# A nanobody against a Hyalangium phosphotransferase

The target, a Hyalangium phosphotransferase or one domain of it: EDRIAAVIDWEDAAVGDPLSDLACSRVELMCAYGEAAMEAFTAHYLRARGQAVDSEELALWELLVSSAALALMDRWGLEPRLEAARRSKTRVFLDRAAATLSRRDGR

The starting nanobody (VHH): EVQLQASGGGFVQPGGSLRLSCAASGSTSSTDIVGWFRQAPGKEREFVSAIISVVGTLSYYADSVKGRFTISRDNSKNTVYLQMNSLRAEDTATYYCAPPGAFLNRRAPEYWGQGTQVTVSS

The two are predicted to dock like this:
């Protein structure tokens, strides 16, 4: 179900908002609804945008957002099992982003 | 609430250099994760550089400053520096350093202090 896409301000998505906002949304959706929902949102975002995103810039923002979230998450008051699950999913984003940034050698 | 303070701005000619400092102002503040942002009049605040020093040290730069700017951290002083070389007129802006919360919510005003003005003009 695509109700998640309706929560996002379509004007921001269509105007090409900063990739920091896309990165935050992807991490939040992954944590709340799982990878399938996050990827469906991303596909809708990219169709509305009509232009490709710079994958290295998105990876940079995902790394920054994920690092910040992991550093601050113990202050969010989450139930311990929820925090552990969120840390695990946030780590996935961090590791993917770091790998992308490490492949700058021309692959 | 802003717990980091940027300083070291000034007037400089094109091609010149400046070093900005970002220091923790509270007893509980940390500089393990710090971002530098800048804002020119009439423009949105934009990312400049970040340092992540949790396990080892990783440094990241916006494309517009790569090769000219260097971010570093002095553990003994709990201070992050932004060395800016080969400055250009388009680098003119108010520069801010921000804690990791700013990466999660750039619009929250508590992460942004007064900043430090950098003006590059002949």
């Amino acid at each position: 179900e695509d109700r998640i896409a309706a929560v996002i301000d379509w004007e921001d998505a269509a105007v090409g908002d900063p990739l920091s906002d896309l990165a935050c949304s992807r991490v939040e959706l992954m944590c709340a609804y799982g990878e399938a929902a996050m990827e469906a949102f991303t596909a809708h975002y990219l169709r509305a945008r009509g232009q490709a995103v710079d994958s290295e810039e998105l990876a940079l923002w995902e790394l920054l957002v994920s690092s910040a979230a992991l550093a601050l998450m113990d202050r969010w008051g989450l139930e311990p099992r929820l925090e552990a699950a969120r840390r695990s999913k946030t780590r996935v984003f961090l590791d993917r982003a770091a790998a992308t940034l490490s492949r700058r050698d021309g692959r | 609430e802003v717990q980091l303070q940027a300083s070291g701005g000034g007037f400089v000619q094109p091609g010149g250099s400046l070093r900005l400092s970002c220091a923790a102002s509270g007893s509980t503040s940390s500089t393990d994760i710090v971002g530098w942002f800048r804002q020119a009049p009439g423009k949105e605040r934009e990312f400049v550089s970040a340092i992540i020093s949790v396990v080892g040290t990783l440094s990241y730069y916006a494309d517009s400053v790569k090769g000219r700017f260097t971010i570093s951290r002095d553990n003994s002083k709990n201070t992050v520096y932004l060395q800016m070389n080969s400055l250009r007129a388009e680098d003119t802006a108010t520069y801010y350093c921000a804690p990791p919360g700013a990466f999660l919510n750039r619009r929250a005003p508590e992460y942004w202090g007064q900043g430090t003005q950098v003006t590059v003009s002949s």

The site is mostly helical, with a largely nonpolar stretch from target L60 to L72 and polar neighbours including target S20, D21, R75 and R91. Numbering runs sequentially along each chain, without an antibody scheme. All structures and binding outcomes here are computed, not measured. Each trial is compared with the working design, the best one so far.

## CDR1 and CDR3

Trial 1. Is T31->L/I33->V/R106->T expected to enhance or reduce affinity?

Prediction: enhance it, so this becomes the working design. Binder T106 keeps arginine's hydrogen bond to target S20, packs against that serine and adds a bond to target D21. In CDR1, V33 still rests on target S67, while position 31 makes no steady contact. Binder V54 and V55 gain packing as F47 and Y60 lose some. No single swap can take the credit.

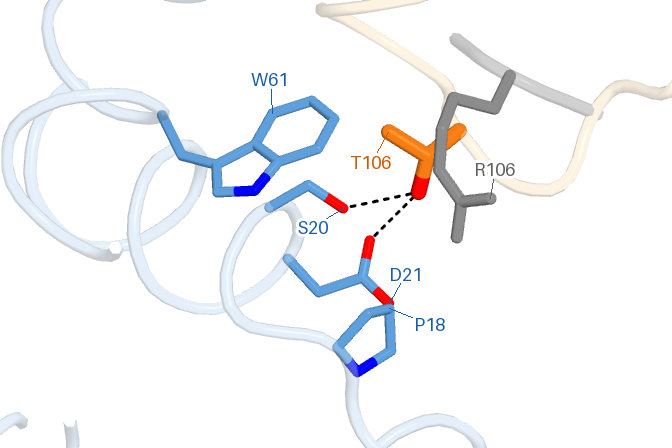
R106->T near target S20, D21 and W61, with the old side chain gray, the new one orange and target residues blue. In every panel, a dashed line is a polar contact in that particular model; some don't hold up in repeat predictions, and the text doesn't count them.

Trial 2. Is L104->S likely to harm binding?

Prediction: no, likely neutral, and leucine stays. It covers target V65, A68 and A69, whereas serine only grazes target C24, and binder F103 also loses target A68. The contacts do not explain why this costs so little.

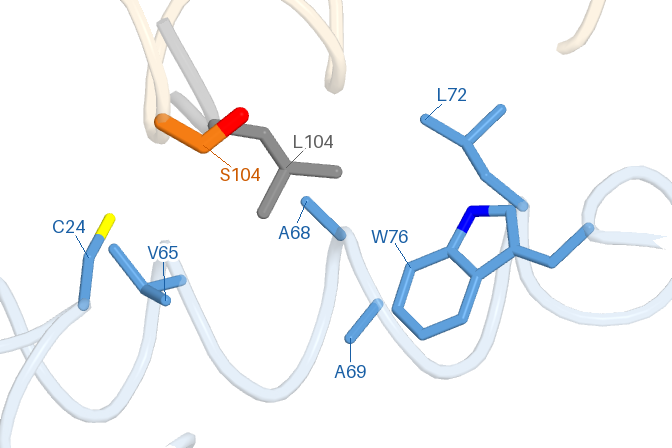
L104->S near target C24, V65, A68 and A69.

## CDR3 and its neighbours on the nonpolar helix

Trial 3. Imagine changing only P100->L. How would predicted affinity compare?

Prediction: far lower. Binder P100 sits against target A68 and L72; with leucine, no reliable binding arrangement emerges. Proline is compact and restrains the backbone, so leucine may crowd the helix or unsettle the loop.

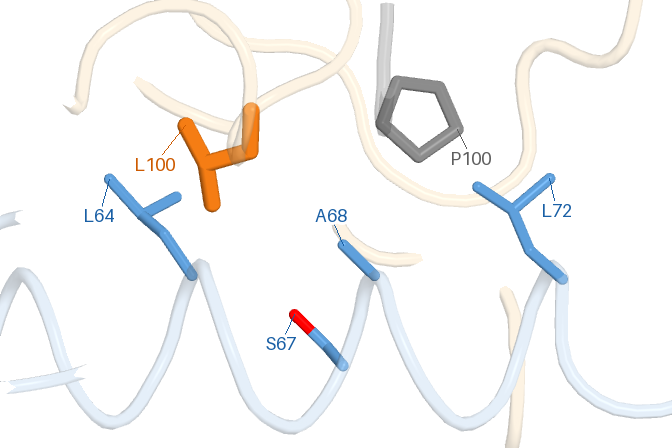
P100->L laid onto the earlier design's pose, near target A68 and L72.

Trial 4. Which way does predicted affinity move with P100->Y/G101->M?

Prediction: sharply downward. Two large side chains replace the proline and a glycine that only brushes target L72, and the complex becomes uncertain. Crowding at binder position 100 is plausible, though methionine may contribute.

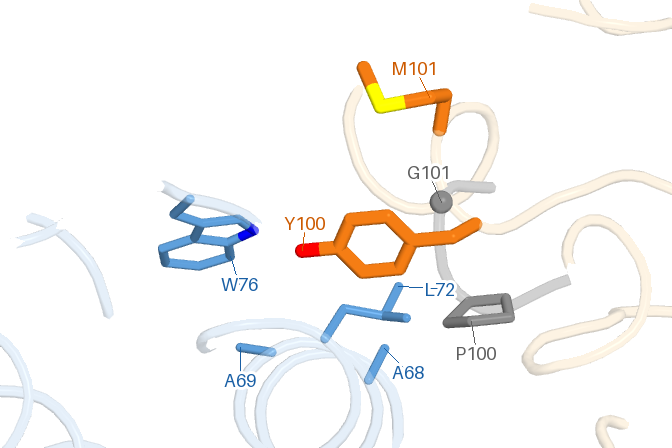
P100->Y/G101->M near target A68, L72 and W76.

Trial 5. Is P100->K/F103->Y/T106->S neutral for predicted binding?

Prediction: no, strongly detrimental, with no dependable pose. Lysine brings charge to a nonpolar contact, tyrosine adds a hydroxyl where binder F103 meets target W61, L64 and A68, and serine removes a methyl near target S20. Their effects cannot be separated.

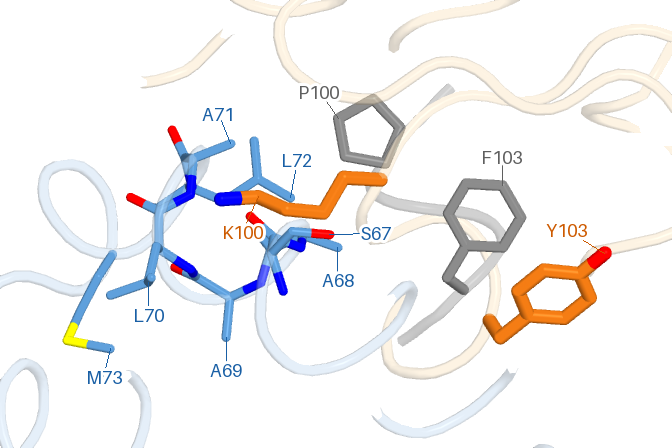
F103->Y/P100->K laid onto the earlier design's pose, near target A68, A71 and L72.

Trial 6. Does D32->E/P100->A/R107->G enhance predicted affinity?

Prediction: no, it is comparable, and the working design stands. Binder A100 preserves the packing on target A68 and L72, suggesting that a small side chain can stand in for proline. The longer E32 reaches target A71. Losing binder R107's salt bridge to target D21 and T106's bond to target S20 brings no net penalty.

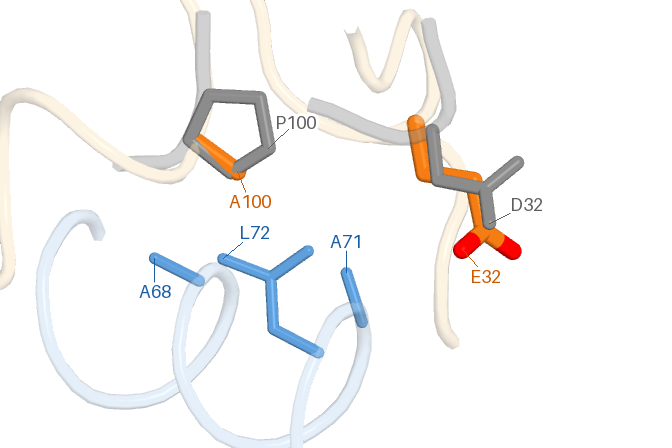
P100->A/D32->E near target A68, A71 and L72.

Trial 7. Is V55->T/P100->T/R107->G expected to enhance or reduce affinity?

Prediction: reduce it greatly, leaving the binder without a convincing placement. Since R107->G was tolerated in trial 6, suspicion falls on the threonines. One adds polarity where binder V55 meets target R91 and L94; the other branches right beside the backbone, facing target A68.

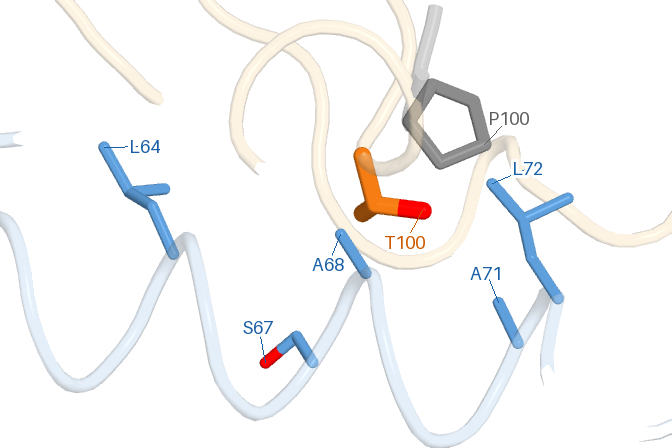
P100->T near target A68, A71 and L72.

Trial 8. Is A50->M/P100->I/T106->K likely to harm binding?

Prediction: yes, severely, and the pose is unresolved. Methionine enlarges a residue just touching target L64, and lysine replaces the threonine bonded to target S20 and D21. Bulky isoleucine at binder position 100 may be damaging enough alone, as leucine was.

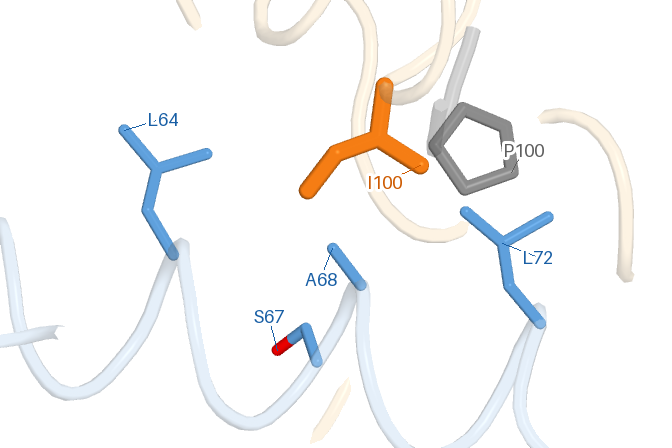
P100->I near target L64, A68 and L72.

Trial 9. Suppose the only swap is G101->Q. How would predicted affinity compare?

Prediction: higher, and Q101 joins the working design. Glycine scarcely reaches target L72, while glutamine packs against it. Its methylene groups probably cover the leucine while its amide can stay in water.

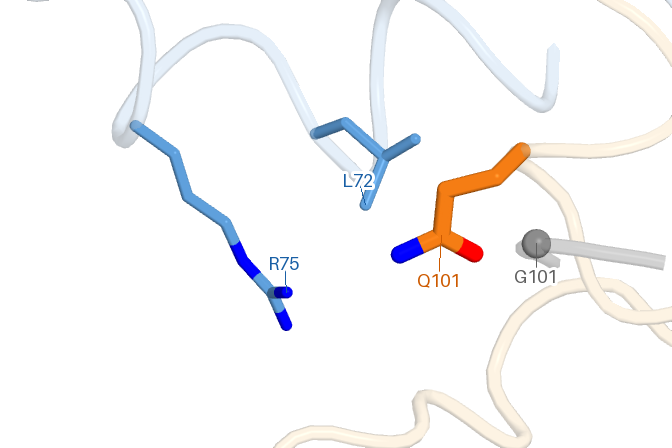
G101->Q near target L72 and R75.

Trial 10. Where does predicted affinity go with V55->P/F103->N?

Prediction: steeply downward, with no trustworthy complex. Asparagine is a small, polar substitute for the ring covering target L64 and A68. Proline could also distort CDR2 beside target R91, so either swap may be responsible.

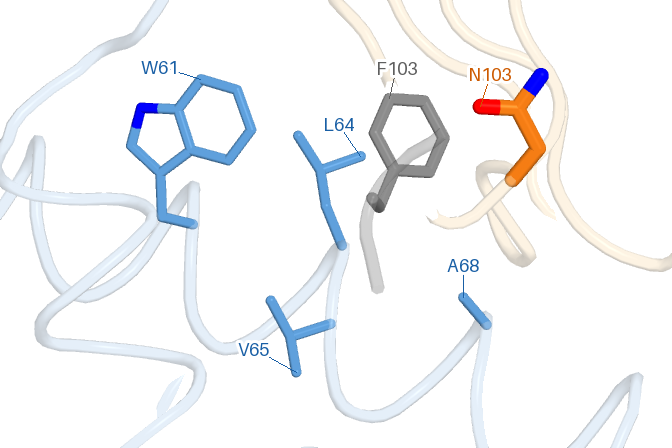
F103->N laid onto the earlier design's pose, near target W61, L64 and A68.

## The polar rim

Trial 11. Is T28->N a neutral change for predicted binding?

Prediction: yes, and threonine stays. Binder position 28 hydrogen-bonds to target R75 through its backbone, which asparagine does equally well.

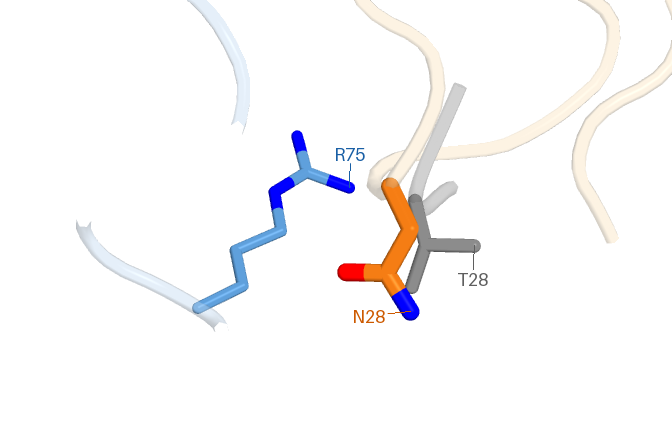
T28->N near target R75.

Trial 12. Does T28->Q give enhanced predicted affinity?

Prediction: no, about the same, so it is not kept. The backbone bond to target R75 persists, suggesting that this side chain matters little.

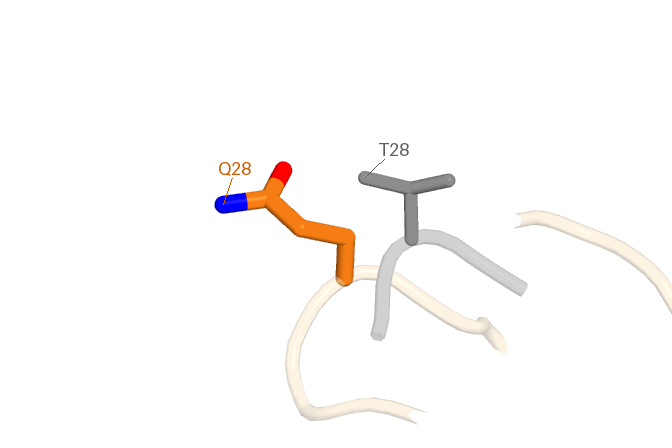
T28->Q, with no target residue close enough to be drawn.

Trial 13. Is T106->P/R107->Q/P109->A expected to enhance or reduce affinity?

Prediction: neither, and the working design stands. Binder P106 gives up the hydrogen bond to target S20 but packs on it and on target C24. Q107 replaces the salt bridge to target D21 with a hydrogen bond, and position 109 stays out of steady contact. Binder S29 takes over from T28 at target R75. These polar contacts appear exchangeable.

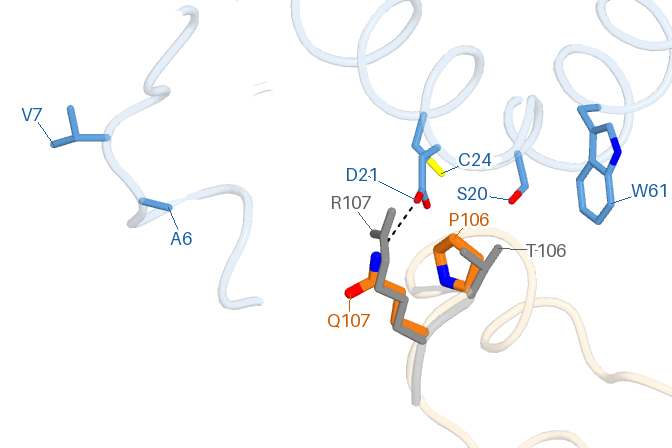
T106->P/R107->Q near target S20, D21 and C24.

Trial 14. Is I52->T/V55->L likely to harm binding?

Prediction: yes, likely harmful. In CDR2, I52 packs on target L63 and S67, whereas threonine offers only a hydrogen bond to the serine. Binder L55 reaches target L94 as well as R91, but V54 loses target A71, and the bonds to target R75 and S20 disappear. Lost nonpolar packing plausibly outweighs the gains, though neither swap is tested alone.

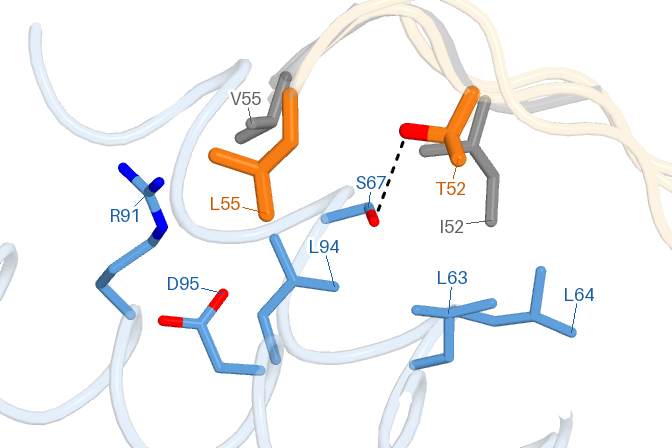
V55->L/I52->T near target L63, S67, R91 and L94.

Trial 15. Picture the working design with V55->Q/P109->E. How would predicted affinity compare?

Prediction: roughly unchanged, so neither swap is kept. Binder Q55 still packs on target R91 and adds hydrogen bonds to it and target D95, while E109 only skims target V15. Exposed hydrogen bonds compete with water, which may explain the lack of gain.

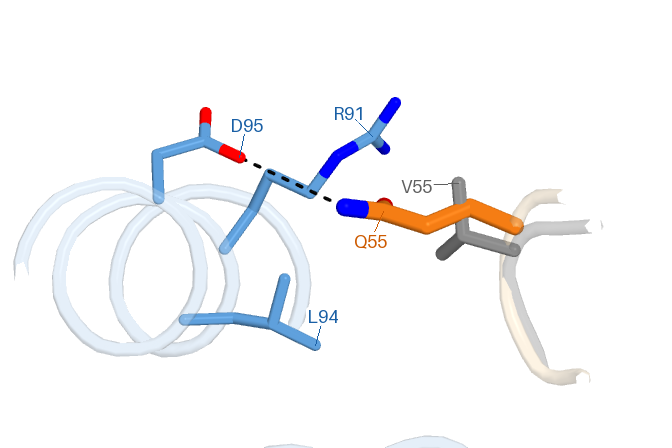
V55->Q near target R91, L94 and D95.

## The helix face and its edges

Trial 16. Which direction does predicted affinity take with D32->N/V33->I/P100->L?

Prediction: far downward, with no settled pose. The CDR1 swaps remove a charge near target A71 and restore the starting isoleucine at target S67. They fail to rescue P100->L, which was already very damaging alone.

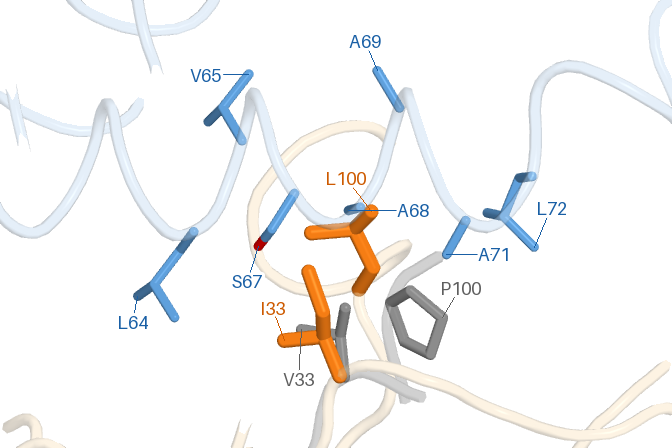
P100->L/V33->I laid onto the earlier design's pose, near target S67, A68 and L72.

Trial 17. Is A50->V/F103->L neutral as far as predicted binding goes?

Prediction: no, it is beneficial, and both swaps enter the working design. Binder V50 packs on target L64, which alanine hardly reached, and L103 keeps phenylalanine's contacts with target L64 and A68. Binder F47 also gains target L64, and P100 gains target A71. Together, the swaps seem to seat the nonpolar surfaces more closely.

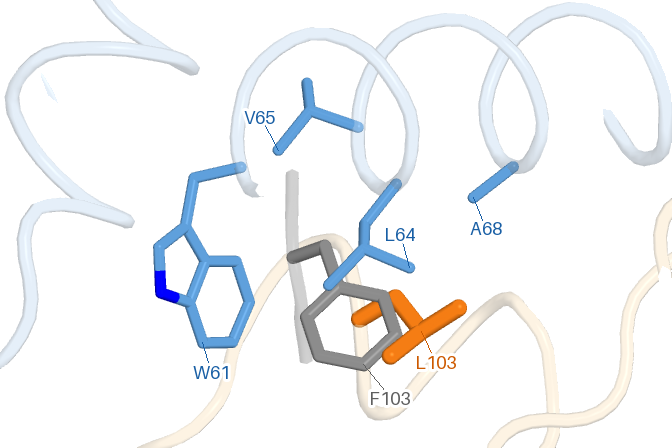
F103->L near target W61, L64, V65 and A68.

Trial 18. Does T106->P show enhanced predicted affinity?

Prediction: no, comparable, and threonine stays. Proline keeps contact with target W61 and trades the hydrogen bond to target S20 for packing. That bond appears dispensable.

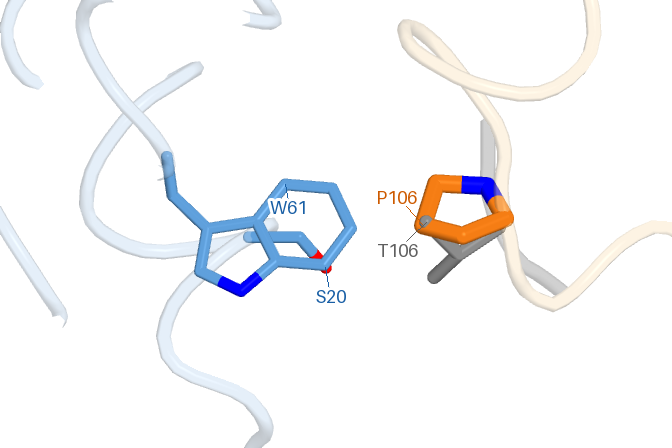
T106->P near target S20 and W61.

Trial 19. Is P100->D/L103->I expected to enhance or reduce affinity?

Prediction: reduce it, so neither swap is kept. Binder D100 retains proline's contacts with target A68, A71 and L72, but sets a charge against nonpolar groups, probably at a cost in lost hydration. Binder I103 adds target V65, while L104 loses target A69. Either swap could contribute.

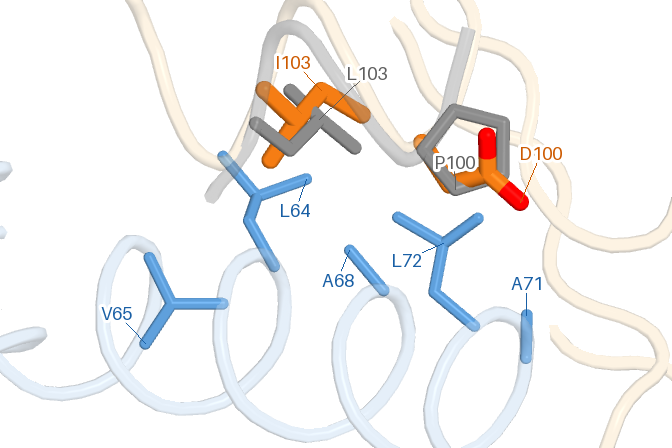
L103->I/P100->D near target V65, A68, A71 and L72.

## What the target wants

The best design comes from trial 17 and carries T31->L/I33->V/A50->V/F103->L/G101->Q/R106->T. Its modelled interface is confident, and it is predicted to bind far better than the start.

Its sequence: EVQLQASGGGFVQPGGSLRLSCAASGSTSSLDVVGWFRQAPGKEREFVSVIISVVGTLSYYADSVKGRFTISRDNSKNTVYLQMNSLRAEDTATYYCAPPQALLNTRAPEYWGQGTQVTVSS

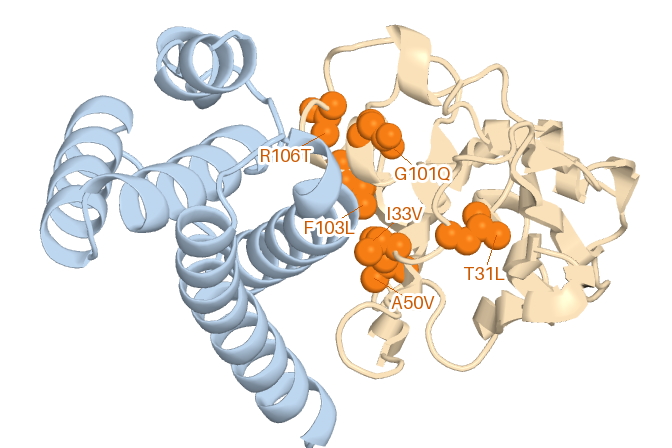
The final complex, with the target pale blue, the binder pale orange and side chains that differ from the start as orange spheres.

The predictions favor close nonpolar packing along the target helix from L60 to L72. Binder V50 and L103 cover target L64, I52 meets target L63, V33 and V54 meet target S67, and framework F37, F47 and Y60 extend the patch. Binder position 100 needs a compact, nonpolar residue against target A68 and L72: proline, or alanine in the one combination tried. Next door, glutamine at 101 is favored over glycine for reaching target L72.

The rim is more forgiving. Binder positions 28, 106 and 107 accept several side chains, position 55 accepts glutamine, and even L104 can become serine. Extra hydrogen bonds around target R91 bring no predicted gain. Above all, the predictions argue against bulky, branched or charged residues at binder position 100. Polar swaps at 52 and 103 also look risky, although they appear only alongside other changes.